# Reshaping a minibinder against Endonuclease III

The target was bacterial Endonuclease III, a DNA repair enzyme, and the binder was a 68-residue minibinder. All structures and binding effects described here were computed, not measured.

Target sequence: MPIKKAENIYRLLRKNYPRAKIALNYANPWELLAAVILSAQCTDKRVNIVTEKLFAKYRAIENFANADIKEFEQDIRSTGFYRNKAKNIIASAKKIIAGHGGKVPQTMEELTSLPGVGRKTANIILYNAFGKIFGIPVDTHVGRLSQRLGLSREKNPVKIEKDLMRIFPEKYYGKLSYLLIEHGRAVCKARAPLCGDCFLSGLCPKKSFSK

Starting design: MKFPAGYTDPAEEIRVKRQFVGQFAKRKLAGEPDIQRLTNDEVFDYLLDEDEELLQEGNEAFDERFYD

Modelled complex:
Amino acid sequence: MPIKKAENIYRLLRKNYPRAKIALNYANPWELLAAVILSAQCTDKRVNIVTEKLFAKYRAIENFANADIKEFEQDIRSTGFYRNKAKNIIASAKKIIAGHGGKVPQTMEELTSLPGVGRKTANIILYNAFGKIFGIPVDTHVGRLSQRLGLSREKNPVKIEKDLMRIFPEKYYGKLSYLLIEHGRAVCKARAPLCGDCFLSGLCPKKSFSK
Amino acid sequence: MKFPAGYTDPAEEIRVKRQFVGQFAKRKLAGEPDIQRLTNDEVFDYLLDEDEELLQEGNEAFDERFYD
């Protein structure tokens, strides 16, 4: 039954969100990596506003590596956490140039060795830039919906990811996060979820709603 | 307290900012009982989803208090 339920959840999500994809704008793997670092605790909309100007100003990874950190901090200020983000983006640019020939590496181990890049960020990069699937990124939307739909009882994103990977076939991993994010924004909101309009209501045990 | 430039533990900064901005938003939304029932982390997530303008105000207040 859990496998059939997961298939039905995925099918309905795909039907209702056929254009679900990463919301961050980027032209290449380096721009994606920079954008994902900026997206930590920041809206995708805000990141896209910032990167439109940022990627016009810093056109290649070498420009990031050689950026003046105080100027770069101001360029990304509205994304929040801008001191650590600036440090990490500049340091990652330098490390990629020095150790990977200026090309964003394509393995989980190499990516997670970069400043500011954890497993979630690496999974996002691997899937969206390189088509490689190593897991399911878990953000606040994915975490909330996983609990409410009864797909996981865990609170730790790594453990939630493991639970989702047991339930869903590997072929779904790449798009599943984006489907859950779309539903979390449109219907299964953190505050006042629109359960009366929810197409998953027949499959939803409504667990772990408000605390 | 202030976070020194270049020497901040990222996990600690995230934790402190989410608590501060959550509490900041609770003060701005004092008339909202549903918001007052939430934890500061949950309020931060609410701002990410529903109120970017207030999130930006909270970010600016955090920067003033903790960066410079």

The starting design used four helices to reach across the target. On helix 1, E13, I14 and K17 gathered around target F81, while R18 hydrogen-bonded to target Q41. Binder E32, D34, I35 and Y46 surrounded target R191. Helix 3 lay against target Q41, C42, T140 and H141, and helix 4 ran from target T43 and R46 to R77, Y82 and R83. Each variant was built on the best design so far, called the parent, and compared with it.

Variant 1. Against the target, L55→E/Y67→R made for a far worse binder in the prediction. In the parent, L55 only grazed target T43, while Y67 rested against target Y82 and R83. The variant could not be placed reliably on the target, leaving no new contacts to inspect and no way to divide the blame.

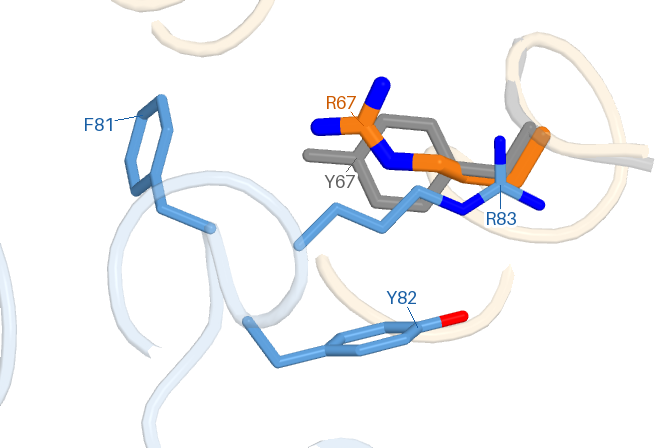
Y67→R overlaid on the parent's pose near target F81, Y82 and R83, with the old side chain gray, the new one orange and target residues blue. In every panel, a dashed line is a polar contact in that particular model; a bond that most other predictions lack is treated as absent in the text.

Variant 2. The bottom line on E13→R was much poorer predicted binding. E13 had leaned on target F81 and hydrogen-bonded to target N84, and with arginine no dependable binding arrangement emerged. Target R83 and K87 lie along that stretch, so an acid may suit it better than a positive charge.

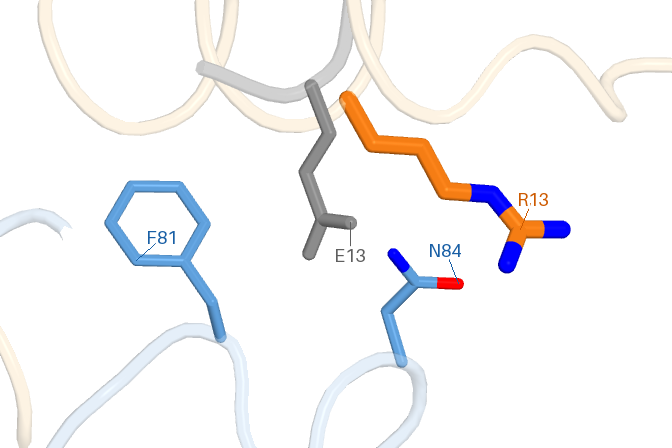
E13→R beside target F81 and N84.

Variant 3. K17→Y on the target was a probable improvement, and a large one. The lysine on helix 1 had touched target F81, and tyrosine kept that contact while also reaching target Q41. A broad aromatic ring plausibly covers these loops better than a flexible, charged chain. The gain came even though binder E13 lost its hydrogen bond to target N84. This variant became the parent.

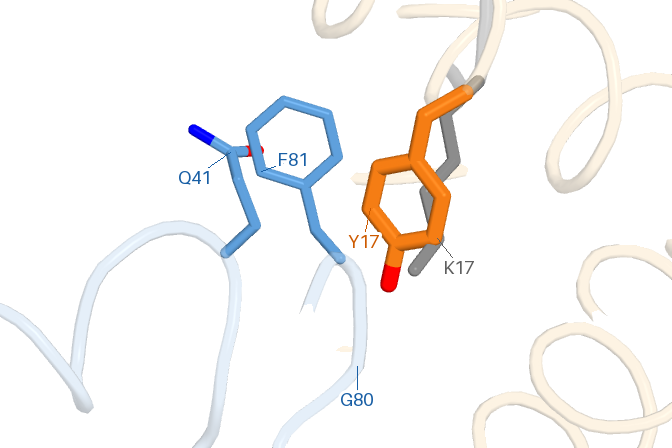
K17→Y with target Q41, G80 and F81.

Variant 4. With D34→N/Y67→W, the binder was predicted to grip the target less well. D34 had formed a salt bridge with target R191, whereas neutral asparagine found no lasting partner. Tryptophan at 67 stayed against target R83 but left Y82. Either loss could have mattered, and new links from binder D63 to target Y82 and R83 did not make up the difference.

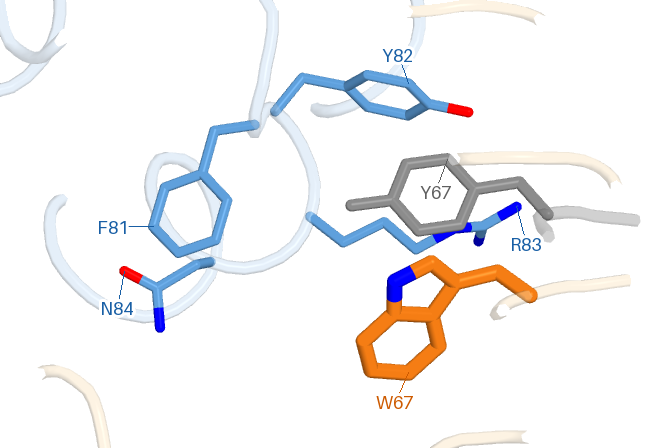
Y67→W among target F81, Y82, R83 and N84.

Variant 5. With the parent as the baseline, P10→Q/D45→Q left predicted affinity about level. Both original residues had made only glancing contact. Q10 hydrogen-bonded to target N84 and N88, and Q45 to target T140. Such bonds replace ones that polar groups already make with water, which may explain why they bought nothing overall. Neither substitution was kept.

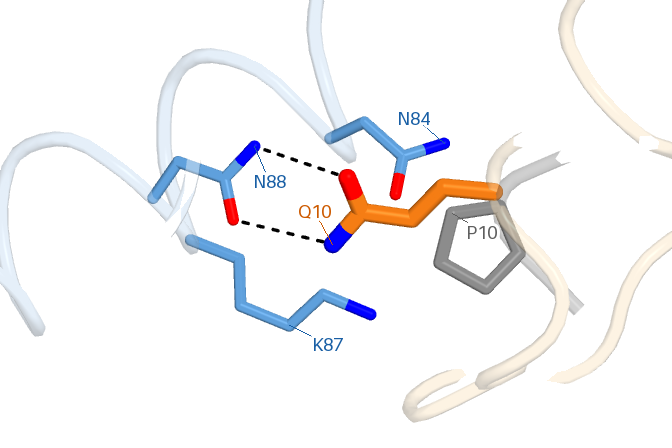
P10→Q near target N84, K87 and N88.

Variant 6. I35→W/L48→S made for a much weaker modelled binder against the target. I35 had sat against target R191, and L48 against target Q41 and C42. The variant had no trustworthy pose. Tryptophan may have crowded its site, or little serine may have left a gap, but the two effects were not separated.

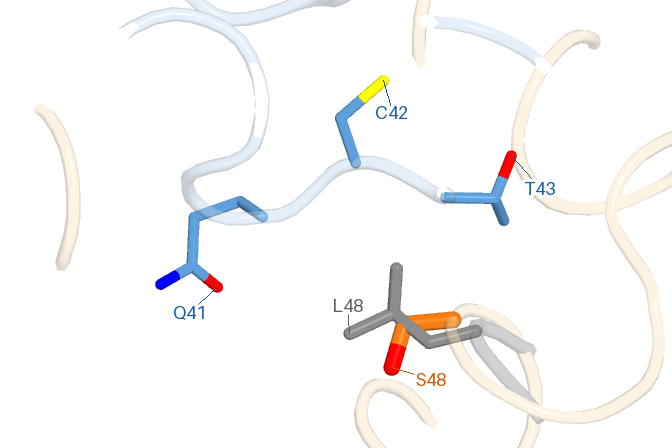
L48→S overlaid on the parent's pose, with target Q41, C42 and T43.

Variant 7. The verdict on D34→E was essentially unaffected binding, as computed. Glutamate on helix 2 lay against target R191 and formed a salt bridge with it, just as aspartate had. The flexible arginine presumably accommodated an acid one carbon longer. The parent kept D34.

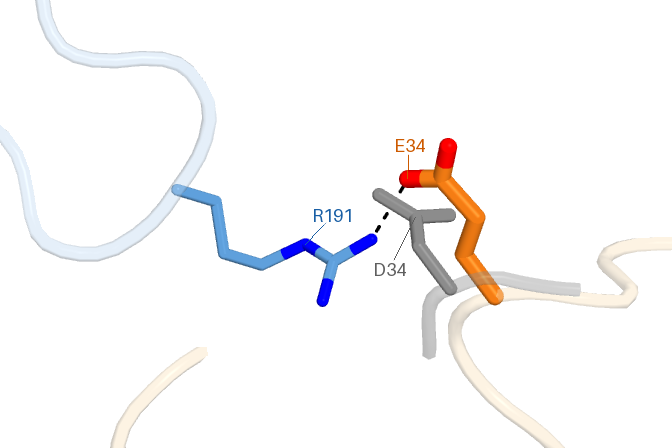
D34→E next to target R191.

Variant 8. T8→D on the target was a predicted wash. Neither threonine nor aspartate made lasting contact from this binder loop, so the added charge apparently had nothing to act on. The parent stayed as it was.

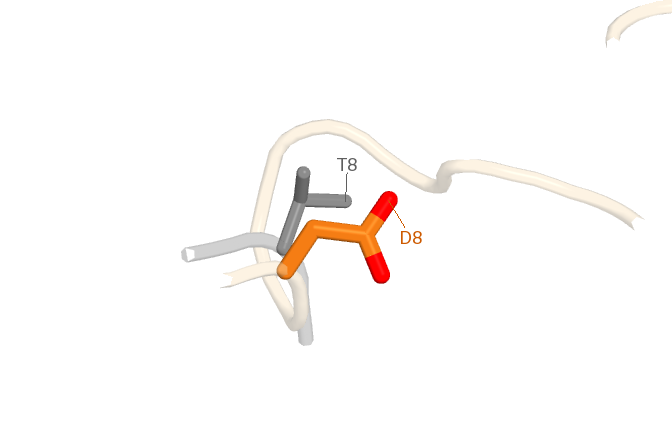
T8→D, with no target residue close enough to be drawn.

Variant 9. With Y67→R alone, the binder was expected to grip the target far worse. Tyrosine had nestled against target Y82 and R83, but arginine merely brushed R83. Losing the ring and bringing like charges together are both plausible causes. This substitution could therefore have been enough to sink variant 1, although that had a different parent.

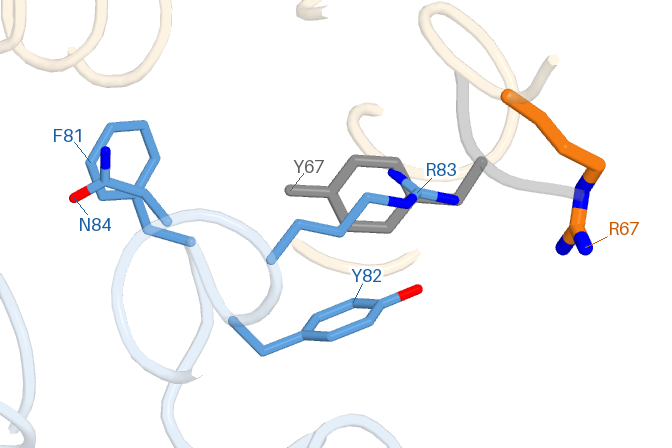
Y67→R beside target F81, Y82, R83 and N84.

Variant 10. Relative to the parent, R18→Q/F44→I sharply lowered predicted affinity. Both original residues had pressed against target Q41, with R18 adding a hydrogen bond. Q18 had no stable contact, and I44 scarcely reached target Q41. Binder I14 also left target F81, and binder Y67 left target Y82. New salt bridges from helix 3 did not compensate, suggesting that the hold around target Q41 supported the wider interface.

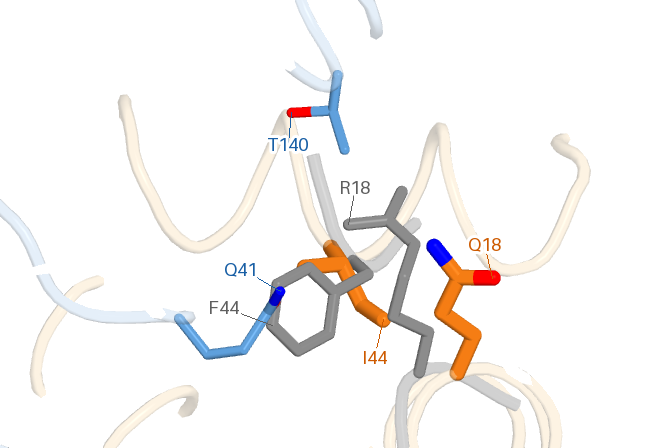
R18→Q/F44→I near target Q41 and T140, with the parent overlaid on the variant's pose.

Variant 11. Against the target, E32→Q/Q56→A made for a worse predicted binder. At loop position 32, a salt bridge to target R191 became a hydrogen bond. On helix 4, alanine could not replace the hydrogen bond from Q56 to the backbone of target S78. Either change might account for the decline, which came despite a new salt bridge between binder E60 and target R77.

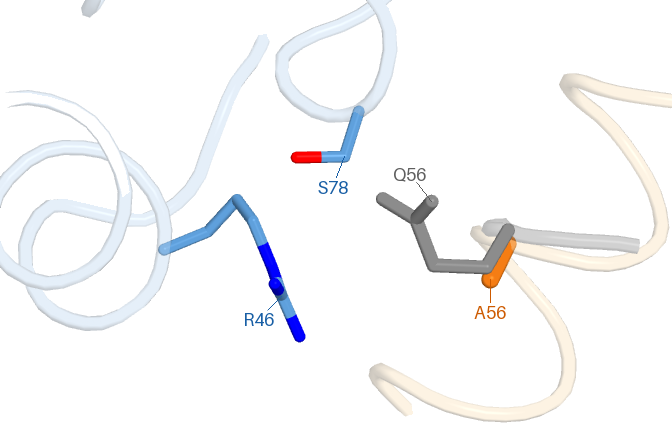
Q56→A with target R46 and S78.

Variant 12. The bottom line on F3→E/L48→Y was far poorer computed binding. F3 had only skimmed target R83, while L48 had been tucked against target Q41 and C42. No convincing placement was found for the variant. Together with variant 6, this hinted that position 48 needs something close to leucine in size, though both variants carried a second substitution.

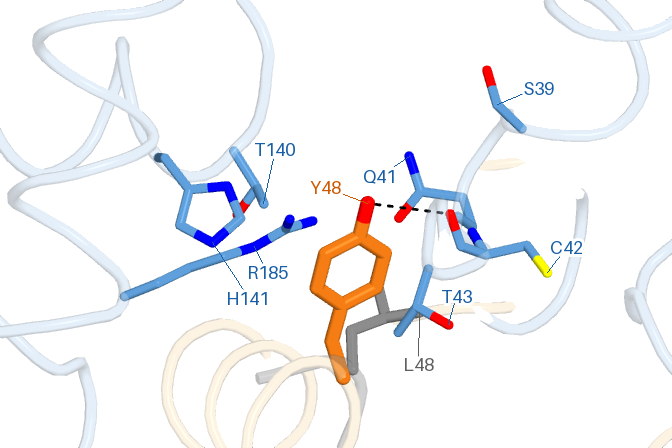
L48→Y amid target residues including Q41, C42, T43, T140 and H141.

Variant 13. Y67→K on the target was a probable impairment, and a severe one. Lysine gave up the tyrosine's contacts with target Y82 and R83, made no steady ones of its own, and the binder shifted on the target. As with arginine, a flexible positive side chain seemed a poor replacement for a ring beside target R83.

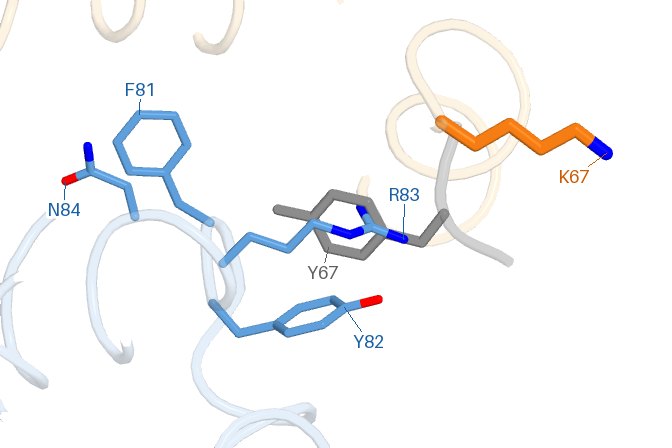
Y67→K near target F81, Y82, R83 and N84.

Variant 14. With R18→P, the binder's modelled grip on the target was far weaker. Proline lost the hydrogen bond to target Q41 and hardly touched that residue, and binder I14 came away from target F81. This again pointed to the arginine's contact, although proline, which lacks a backbone NH, may also have distorted helix 1.

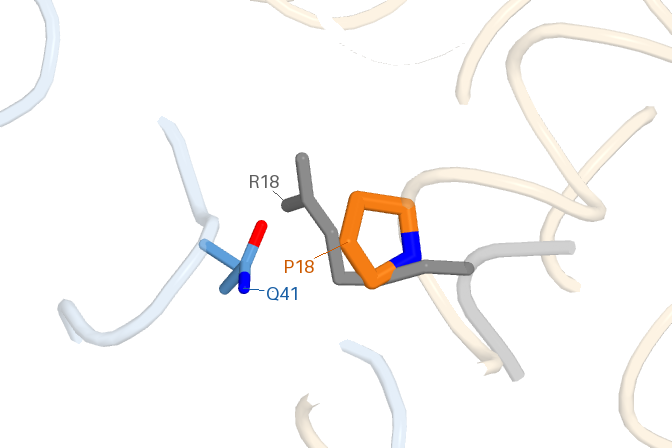
R18→P beside target Q41.

Variant 15. Compared with the parent, R18→E/E50→H greatly lowered expected affinity. R18 had been hydrogen-bonded to target Q41, whereas E50 had only marginal contact with target K189. The variant's position was too uncertain to read new contacts from. Losing R18 is the likelier cause, given variants 10 and 14, but a contribution from H50 cannot be excluded.

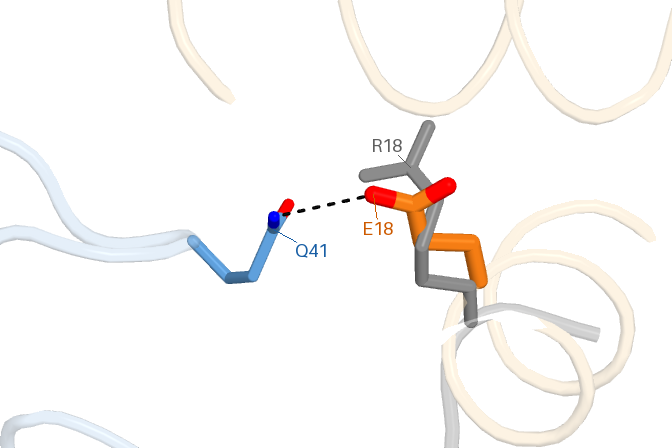
R18→E next to target Q41.

Variant 16. Against the target, D45→E/D63→N made for a better binder in the model. The longer E45 settled against target T140, which aspartate had only grazed. N63 traded a salt bridge with target R77 for close contact with both R77 and Y82. Elsewhere, binder N59 gained a hydrogen bond to the backbone of target R77, binder I14 reached target Q41, and binder Y17 exchanged target Q41 for G80. A snugger overall fit may explain the gain, though neither substitution was tested alone. Both were carried into the new parent.

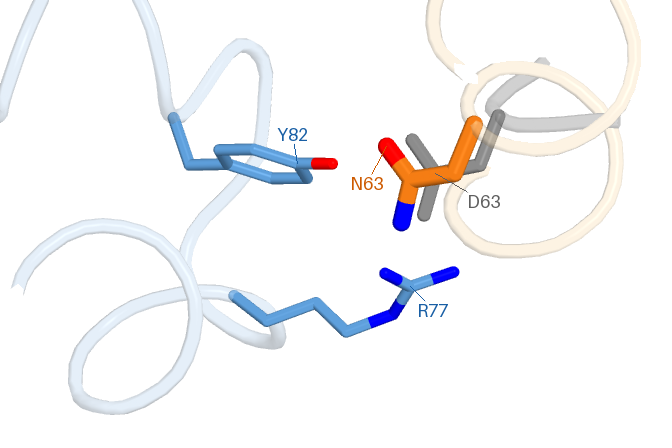
D63→N with target R77 and Y82.

Variant 17. The upshot of F3→I/E60→Q was roughly unchanged predicted binding. The backbone hydrogen bond between position 3 and target R83 disappeared, and the salt bridge from E60 to target R77 dwindled to a light touch. The contacts do not explain why these losses cost so little. Neither substitution was adopted.

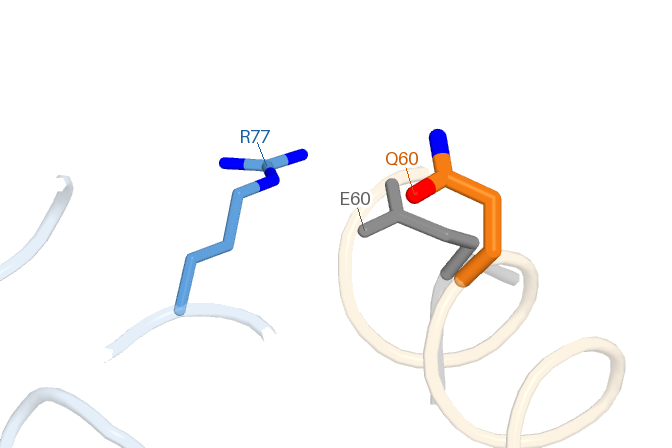
E60→Q near target R77.

Variant 18. E13→W on the target was a probable impairment. Glutamate had rested on target F81, while tryptophan lay against target N84 instead. Binder Y17 regained target Q41, but binder Y46 lost target R191. As in variant 2, a larger residue had replaced an acid near a positive patch, so size, charge or both may have been responsible. The parent was retained.

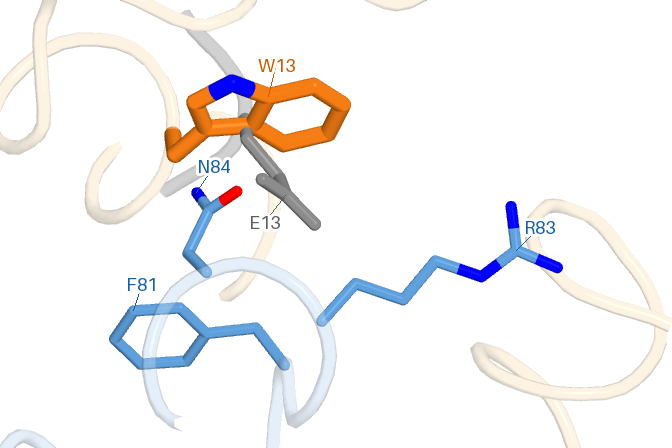
E13→W among target F81, R83 and N84.

The best design overall was variant 16, carrying K17→Y/D45→E/D63→N. It was predicted to bind far better than the starting design, and its interface was modelled with confidence.

Final design: MKFPAGYTDPAEEIRVYRQFVGQFAKRKLAGEPDIQRLTNDEVFEYLLDEDEELLQEGNEAFNERFYD

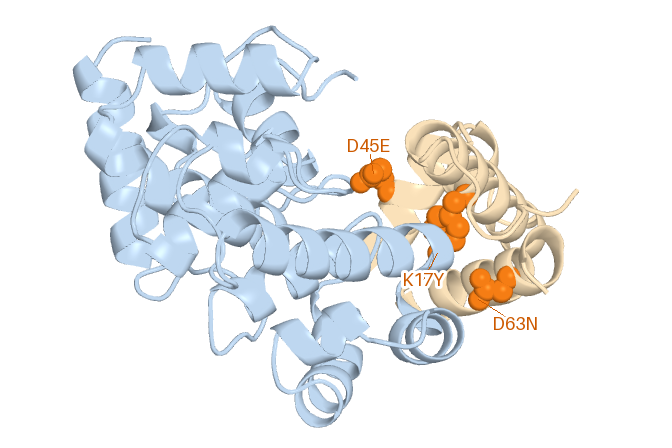
The whole final complex, with the target pale blue, the binder pale orange and the side chains from K17→Y/D45→E/D63→N as orange spheres.

So what does this target want? The predictions favored aromatic rings around the target's G80 to R83 stretch: a tyrosine at binder position 17 against target G80 and F81, and another at 67 against target F81, Y82 and R83. They also favored enclosing target Q41 and C42, with a hydrogen bond from binder R18 and hydrophobic support from I14, F44 and L48. Single substitutions back the choices at 17, 18 and 67, along with glutamate at 13. The case for F44 and L48 rests on paired changes, and that for I14 on contacts alone.

Around this core, the predictions favored the pairing of glutamate at binder position 45, long enough to reach target T140, with neutral asparagine at 63, against target R77 and Y82. Binder I35 and Y46 supplied nonpolar surface for target R191, while binder E52 and Q56 offered polar partners to target R46 and the backbone of S78. The changes to avoid were a positive charge at binder position 67, a bulky or positive residue at 13, the loss of R18 and, more tentatively, a much smaller or larger residue at 48. Extra hydrogen bonds and salt bridges were no guarantee of better predicted binding, and the gains came with side chains that fitted more closely against the target.